A binder for this site on a bacterial DUF6036 domain-containing protein faced a problem of mixed chemistry. Hydrophobic side chains lay among acidic ones, spread over helices and a long, proline-containing loop. Covering nonpolar surface is generally favorable, but taking water away from a carboxylate is costly unless a new partner replaces it. Everything said here about binding, structures and outcomes alike, was predicted by computation rather than measured.

Target sequence: MNRKDLEHIIRAAGEIAGVQKVIILGSQAILAQFPHLSEPFPEIDNSEISLMIQHRETLIRSVEADLMIPDSADKTEMVEGAIGELSSFHDTFGYYAQGVDLTTSRLPEGWENRLVEICNENTNGISGLCLEIHDLIISKLYAGRKKDIDFFKAALDIGLLSRETLAERLSKTSMTDKYRDMIKDYINKGFAQ

Starting binder, 63 residues: MSLLAKLMFRLYEITADMSAEEAIKRAEEYLEEHIDEFETEEEKKEFASAVDQFIKWIEKKEQ

In silico complex, binder last:
Amino acid sequence: MNRKDLEHIIRAAGEIAGVQKVIILGSQAILAQFPHLSEPFPEIDNSEISLMIQHRETLIRSVEADLMIPDSADKTEMVEGAIGELSSFHDTFGYYAQGVDLTTSRLPEGWENRLVEICNENTNGISGLCLEIHDLIISKLYAGRKKDIDFFKAALDIGLLSRETLAERLSKTSMTDKYRDMIKDYINKGFAQ
Amino acid sequence: MSLLAKLMFRLYEITADMSAEEAIKRAEEYLEEHIDEFETEEEKKEFASAVDQFIKWIEKKEQ
Repeated sequence: MNRKDLEHIIRAAGEIAGVQKVIILGSQAILAQFPHLSEPFPEIDNSEISLMIQHRETLIRSVEADLMIPDSADKTEMVEGAIGELSSFHDTFGYYAQGVDLTTSRLPEGWENRLVEICNENTNGISGLCLEIHDLIISKLYAGRKKDIDFFKAALDIGLLSRETLAERLSKTSMTDKYRDMIKDYINKGFAQ
Repeated sequence: MSLLAKLMFRLYEITADMSAEEAIKRAEEYLEEHIDEFETEEEKKEFASAVDQFIKWIEKKEQ
């Protein structure tokens, strides 16, 4: 989805739930730090830039915004019921919200303090609080699905990630030592390429 | 991802909300700032060409 699609979801979710803040936890949280990621890239005749453009497309491919209403599973379910997958909203606009909670994500300590805000006229003053890119990547590497790994590789390949920051965030994420070592190796192999 | 592609993505992100005049000036400065990060003259020429095409794209878009 593009930045304006996410802004529309934030507005709709806040209005439906009667709240001023929604948290964005999925892949499209990236549009807070990188709002232009979905905009046309300059026409430059170069094979490395063509590859980079394909990686940009990977990052914005999802039409799903994973969201949570702070402290209210009932309001989160209400939003998903109104603007979720197969809703009239999805049928009309081609994008949708999915309700999530913190059991569906494993996040580095301090993630709440690093949230990136989307709040403007298009959100009608409702705040979309989006995961910072390194916290987002750690949550995806923890989940470890093919699409999560593809997202990590695309973000890495276009230069959005700091090796030192990922290592720090990984060290502050609760998991088994064996699994942490597997993720650490994956990060190191990615940067060595 | 090549250094070239990373630098051009960054340039786009830095200039995306600038006026065309500001973006062109920033792109010219950006070329000077980063050209020595490349090891070979061929790589430097490729980077300069990419920045030039970026500037031309901004100029075309303004029209």

In the starting model, the binder's M1 and S2 and its first helix lay across the site, with F9 set among target L37, M52, R56, I158 and L160. From its third helix, Q53, F54 and W57 met the target loop between P42 and D45. Each mutant was compared with the parent sequence, meaning the best design up to that point. All mutations were in the binder.

## Mutant 1: M8E

M8E ranked worse than the parent sequence. In the first helix, M8 had rested against target I49, whereas the glutamate mutant could not be placed on the target with confidence. A carboxylate was probably a poor neighbor for isoleucine, which offers nothing to offset the loss of water around a charge.

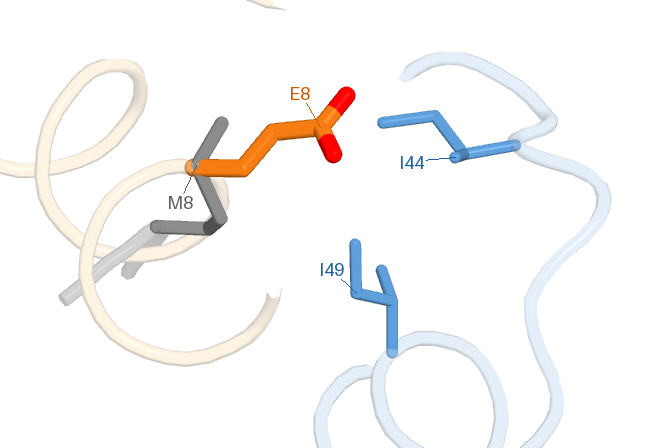
M8E beside target I44 and I49, with the old side chain gray, the new one orange and target residues blue. These views use one predicted model apiece and draw its polar contacts as dashes; the text follows the consensus of the predictions, so the two can differ.

## Mutant 2: M1V/L4K/K6H/Y12D

The combination M1V/L4K/K6H/Y12D ranked far worse, and no reliable complex emerged. M1 had contacted target M52, D157 and I158, L4 had grazed target N46, and K6 had lain against target G159. Y12 had covered target F41 and P42 while hydrogen-bonding to target E39 and the P40 backbone. Aspartate there may have been repelled by that glutamate, although its effect was not isolated.

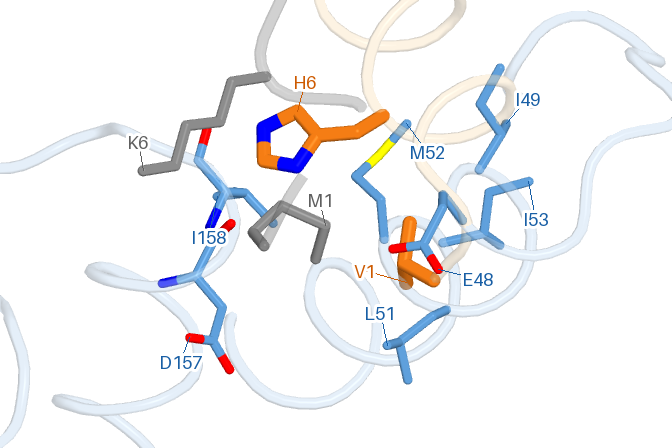
M1V and K6H, laid onto the parent's pose, near target E48, M52, D157 and I158.

## Mutant 3: M1Y/K6L/E13L/W57K

With M1Y/K6L/E13L/W57K, the design ranked far worse. Its position on the target became uncertain. Besides altering the contacting residues M1 and K6 and the peripheral E13, it removed the third-helix tryptophan that had leaned on target P42 and E43. Aromatic rings pair well with proline, so losing the indole was one plausible cause among several.

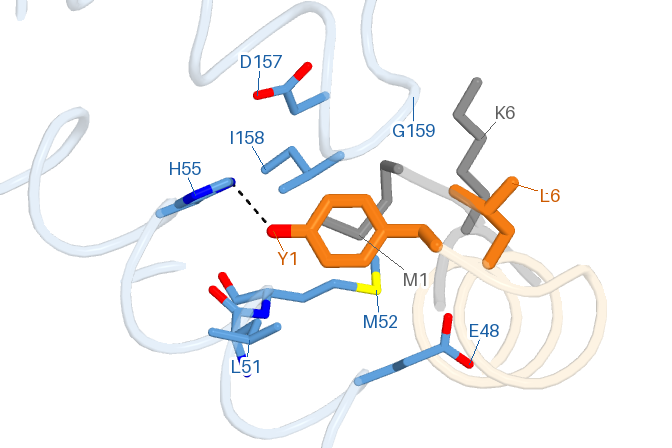
M1Y and K6L near target M52, D157, I158 and G159.

## Mutant 4: A50E

On its own, A50E ranked far worse. This third-helix alanine had only just reached target I44 and I49, yet replacing it left no dependable binding geometry. The likely reason was that a longer, charged side chain pointed toward hydrocarbon surface, in a region of the target already rich in negative charge.

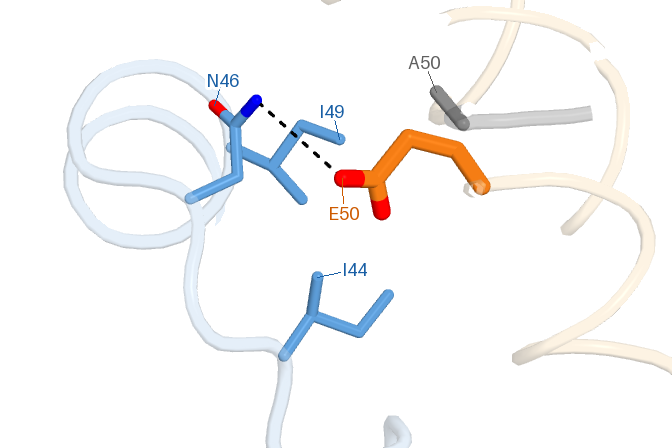
A50E with target I44, N46 and I49.

## Mutant 5: M1L/E13H/A16K/D17Y

M1L/E13H/A16K/D17Y ranked about level with the parent sequence and was not kept. L1 preserved contact with target M52 and I158, H13 met target H36, and K16 formed a salt bridge with target E39. Against this, Y17 lacked the aspartate's hydrogen bond to target H36, and F9 exchanged target L37, I158 and L160 for that histidine. The gains and losses appeared to cancel.

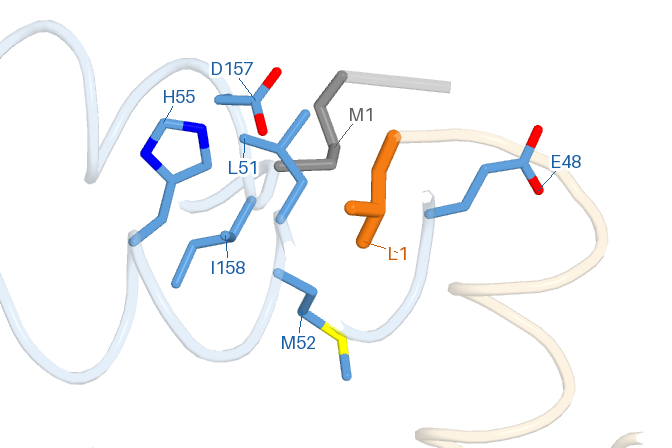
M1L near target L51, M52, D157 and I158.

## Mutant 6: L4R/A5I/E13K/D17S

The mutant carrying L4R/A5I/E13K/D17S ranked far worse and had no convincing docked arrangement. L4 and E13 had been marginal to the interface, while A5 had sat against target E48 and D17 had hydrogen-bonded to target H36. Isoleucine may have crowded the alanine's site. Whatever the cause, adding positive charge opposite an acidic target did not make up for it.

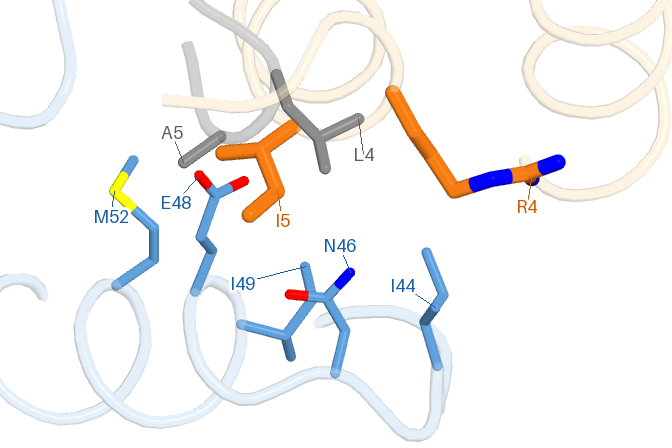
A5I and L4R beside target N46, E48, I49 and M52.

## Mutant 7: F9L/E13K/F54Y/W57Q

Together, F9L/E13K/F54Y/W57Q ranked worse. The models did not settle on a trustworthy complex. Beyond reversing the charge at position 13, the mutations removed the F9 ring from its largely hydrophobic surroundings and altered F54 and W57, both neighbors of target P42. Reduced aromatic surface at positions 9 and 57 was a reasonable, though unproven, explanation.

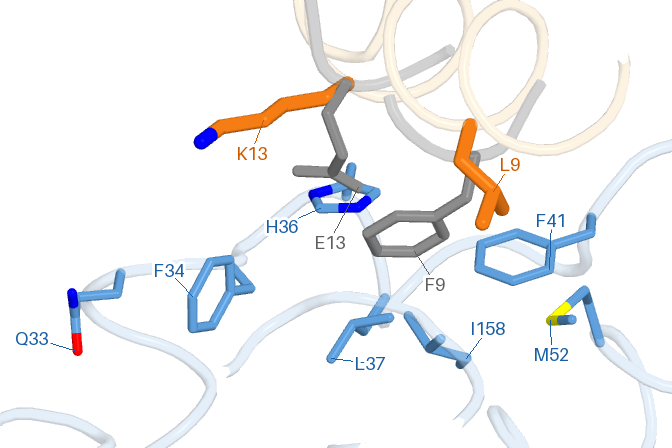
F9L and E13K among target F34, H36, L37, M52 and I158.

## Mutant 8: A16N/D17L/Q53M/W57I

A16N/D17L/Q53M/W57I ranked far worse, with no well-supported placement. A16 and D17 had engaged target H36, Q53 had touched target I44 and hydrogen-bonded to the D45 backbone, and W57 had covered target P42 and E43. Leucine and methionine could not readily replace those hydrogen bonds, so recognition of the long loop may have suffered at several points together.

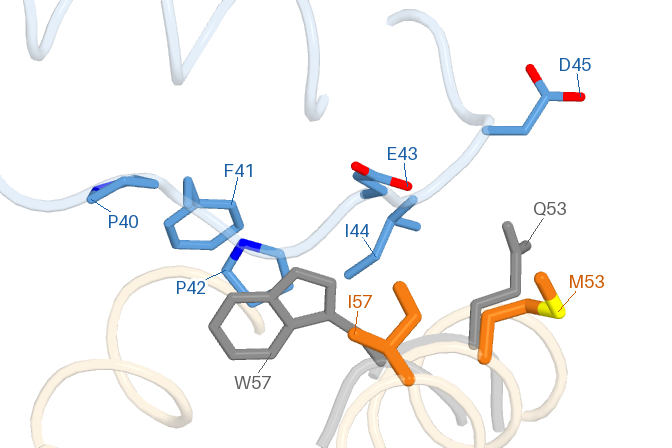
W57I and Q53M, superimposed on the parent's pose, along target P40 to D45.

## Mutant 9: M1V

Made alone, M1V ranked better and became the new parent sequence. Valine retained contact with target M52 and D157, traded target I158 for L51, and made a backbone hydrogen bond to target D157. Nearby, the S2 backbone bonded to target E48, and L4 and A5 settled against target I49. The shorter side chain seemed to let the start of the helix seat more closely. In mutant 2, the accompanying mutations had evidently masked this benefit.

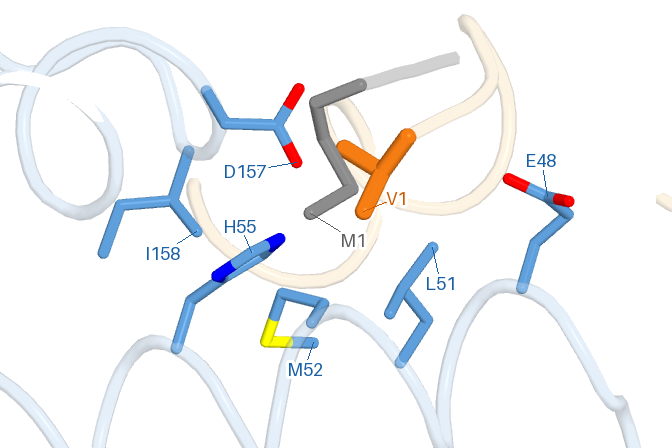
M1V with target E48, L51, M52, D157 and I158.

## Mutant 10: A5V

A5V ranked worse than the new parent sequence. Alanine had contacted target E48 and I49, whereas valine met target E48, M52 and I158. Meanwhile V1 left target L51 and M52 for G159, and S2 bonded to target E48 through its side chain instead of its backbone. These shifts suggested that extra bulk at position 5 disturbed the seating of the N-terminus.

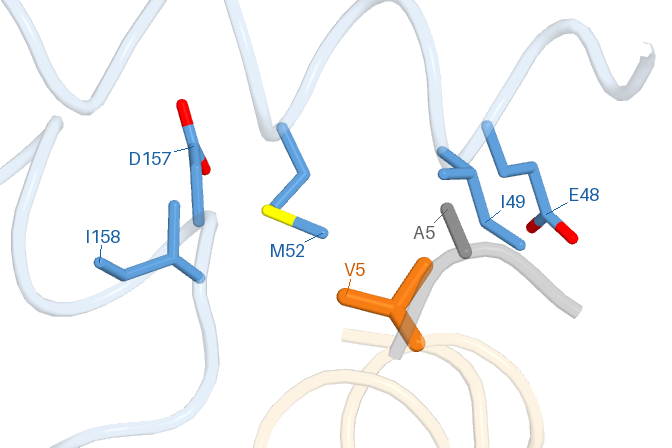
A5V beside target E48, I49, M52 and I158.

## Mutant 11: L4T/F9L/D17E/Q53K

After L4T/F9L/D17E/Q53K, the binder ranked far worse and could no longer be positioned reliably. The mutations shrank L4, which had lain on target I49, removed the F9 ring, and changed the hydrogen-bond partners of target H36 and D45. F9L had also appeared in mutant 7, which was consistent with a need for phenylalanine but did not establish it.

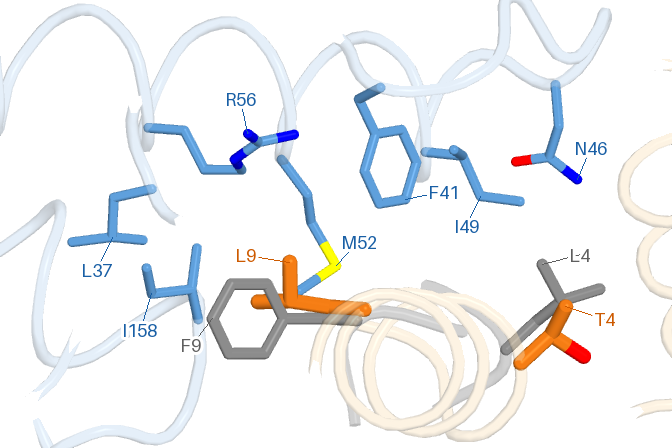
F9L and L4T near target L37, I49, M52, R56 and I158.

## Mutant 12: S2N/L4H/A5Y/D17N

The set S2N/L4H/A5Y/D17N ranked far worse, leaving the bound geometry unresolved. S2, L4 and A5 had together fitted against target E48 and I49, and D17 had bonded to target H36. Since even valine was unfavorable at position 5, tyrosine was probably too large, though the other mutations may have contributed.

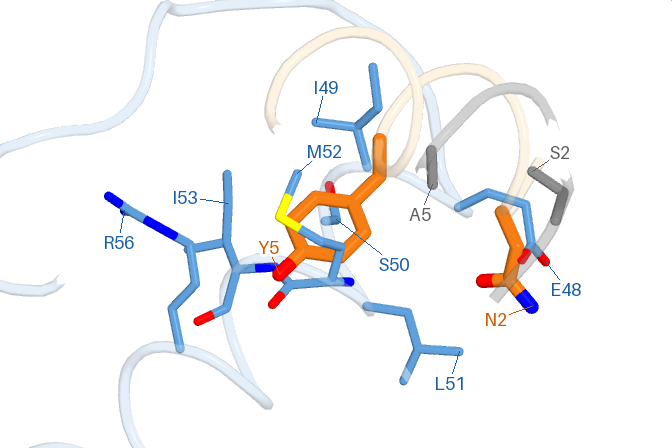
A5Y and S2N, overlaid on the parent's pose, near target E48, I49, L51 and M52.

## Mutant 13: Y12H/Y30F/A50V/D52A

Y12H/Y30F/A50V/D52A ranked better, and all four mutations joined M1V in the parent sequence. V50 made firm contact with target I44, N46 and I49, where alanine had scarcely reached. Read alongside A50E, this suggested room for a modest nonpolar group. H12 gave up the tyrosine's hydrogen bond to target E39 and its contact with P42, but lay against target E39 and F41 and bonded to the P40 backbone.

Binder positions 30 and 52 made no persistent target contact before or after. Elsewhere, A5 gained target M52 and F9 gained target F34, while V1 withdrew from target L51 and M52. No single mutation could be credited with the improvement.

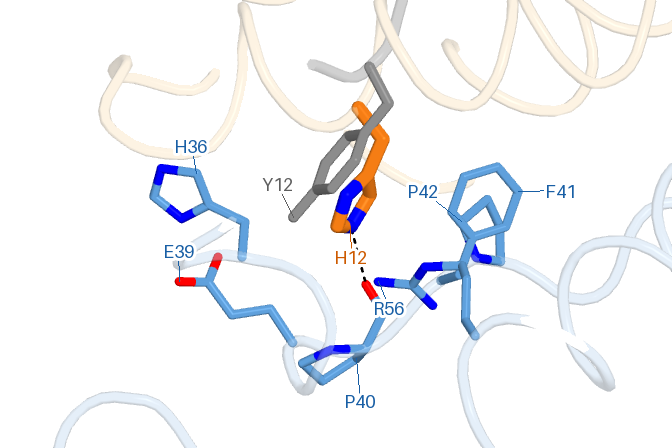
Y12H with target E39, P40, F41 and P42.

## Mutant 14: F54Y

F54Y left the ranking essentially unchanged, and phenylalanine was retained. Either ring rested on target P42, so the added hydroxyl appeared to be tolerated without being useful. The model also brought binder D17 close to the like-charged target E39, with no evident net penalty.

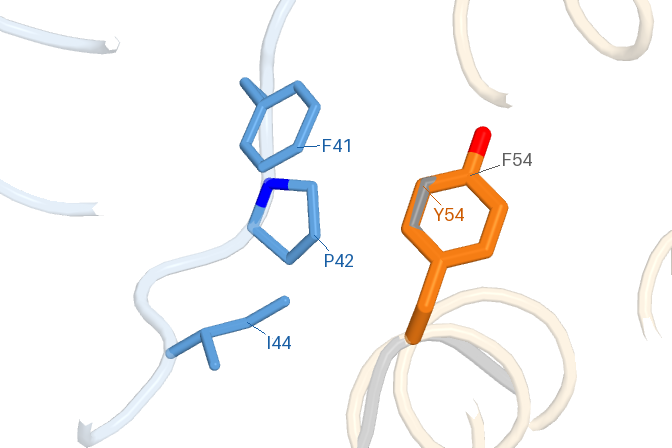
F54Y beside target F41, P42 and I44.

## Mutant 15: S2H

The S2H mutant ranked about the same as the parent sequence and was not carried forward. Serine had touched and hydrogen-bonded to target E48, whereas histidine lay against target D157. The backbones of L4 and A5 took up hydrogen bonding to target E48, which may have compensated for the lost hydroxyl.

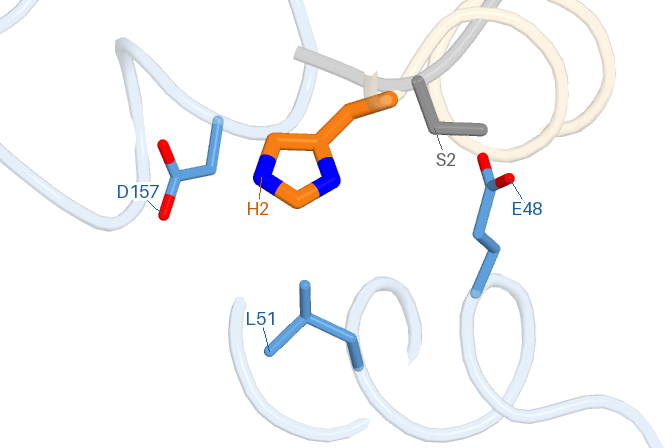
S2H near target E48, L51 and D157.

## Mutant 16: V1R/L4Y/A5N/H12L

V1R/L4Y/A5N/H12L ranked far worse. R1 found no lasting partner, but Y4 met target E48 and I49, and N5 hydrogen-bonded to the target backbone at E48, I49 and D157. L12 touched target F41 and P42 without the histidine's bond to P40. In addition, K6, F9 and F54 lost contact with target G159, R56 and P42, respectively. The new bonds may not have repaid the cost of burying an amide, but the contacts did not clearly explain so large a decline.

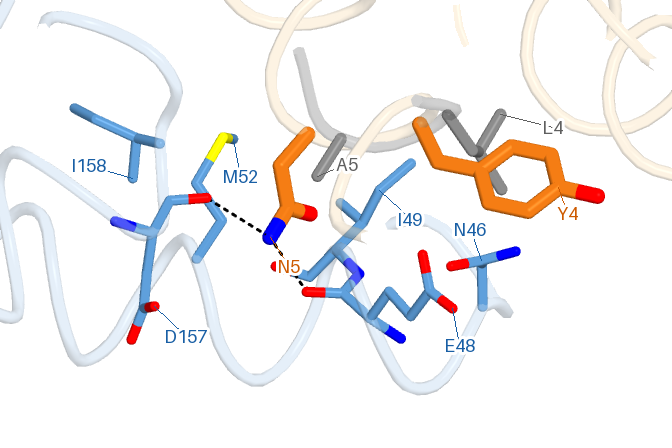
A5N and L4Y among target E48, I49, M52 and D157.

## Mutant 17: E22D

With E22D, the design ranked on a par with the parent sequence, which stayed in place. Neither acid at this second-helix position had a stable contact with the target, so shortening the side chain presumably went unfelt at the interface.

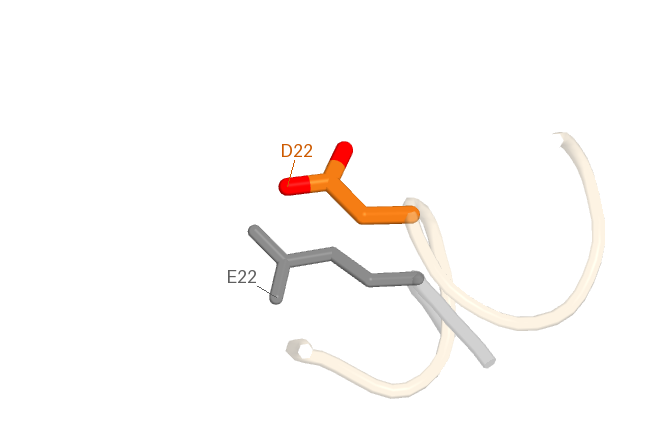
E22D, with no target residue near enough to be drawn.

## The resulting design

The best design was mutant 13, which carried M1V/Y12H/Y30F/A50V/D52A relative to the start. It ranked far better than the starting binder, although its interface was predicted with only moderate confidence.

Its sequence was: VSLLAKLMFRLHEITADMSAEEAIKRAEEFLEEHIDEFETEEEKKEFASVVAQFIKWIEKKEQ

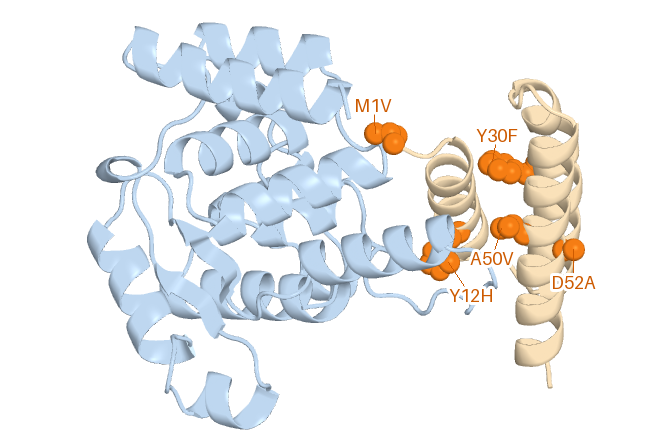
The whole final complex, with the target pale blue, the binder pale orange and side chains that differ from the start as orange spheres.

The predictions favored a largely nonpolar face, built from the first and third helices and edged with hydrogen bonds. F9 occupied the patch formed by target F34, L37, M52, R56, I158 and L160, while M8 and V50 covered target I49, with V50 also reaching target I44. Along the target loop, the favored design placed aromatic rings at binder positions 54 and 57 against target P42, and phenylalanine or tyrosine served equally at 54. It also had a ring capable of hydrogen bonding at position 12 and a glutamine at 53 to meet the target backbone. The preferences at 9, 12, 53 and 57 were less certain, because those positions changed only in combination.

Near the N-terminus, the predictions preferred valine to methionine at position 1 and a small residue at 5, while position 2 accepted serine or histidine. They argued most directly against glutamate at 8 or 50 and added bulk at 5, and more tentatively against giving up the rings at 9, 12 and 57.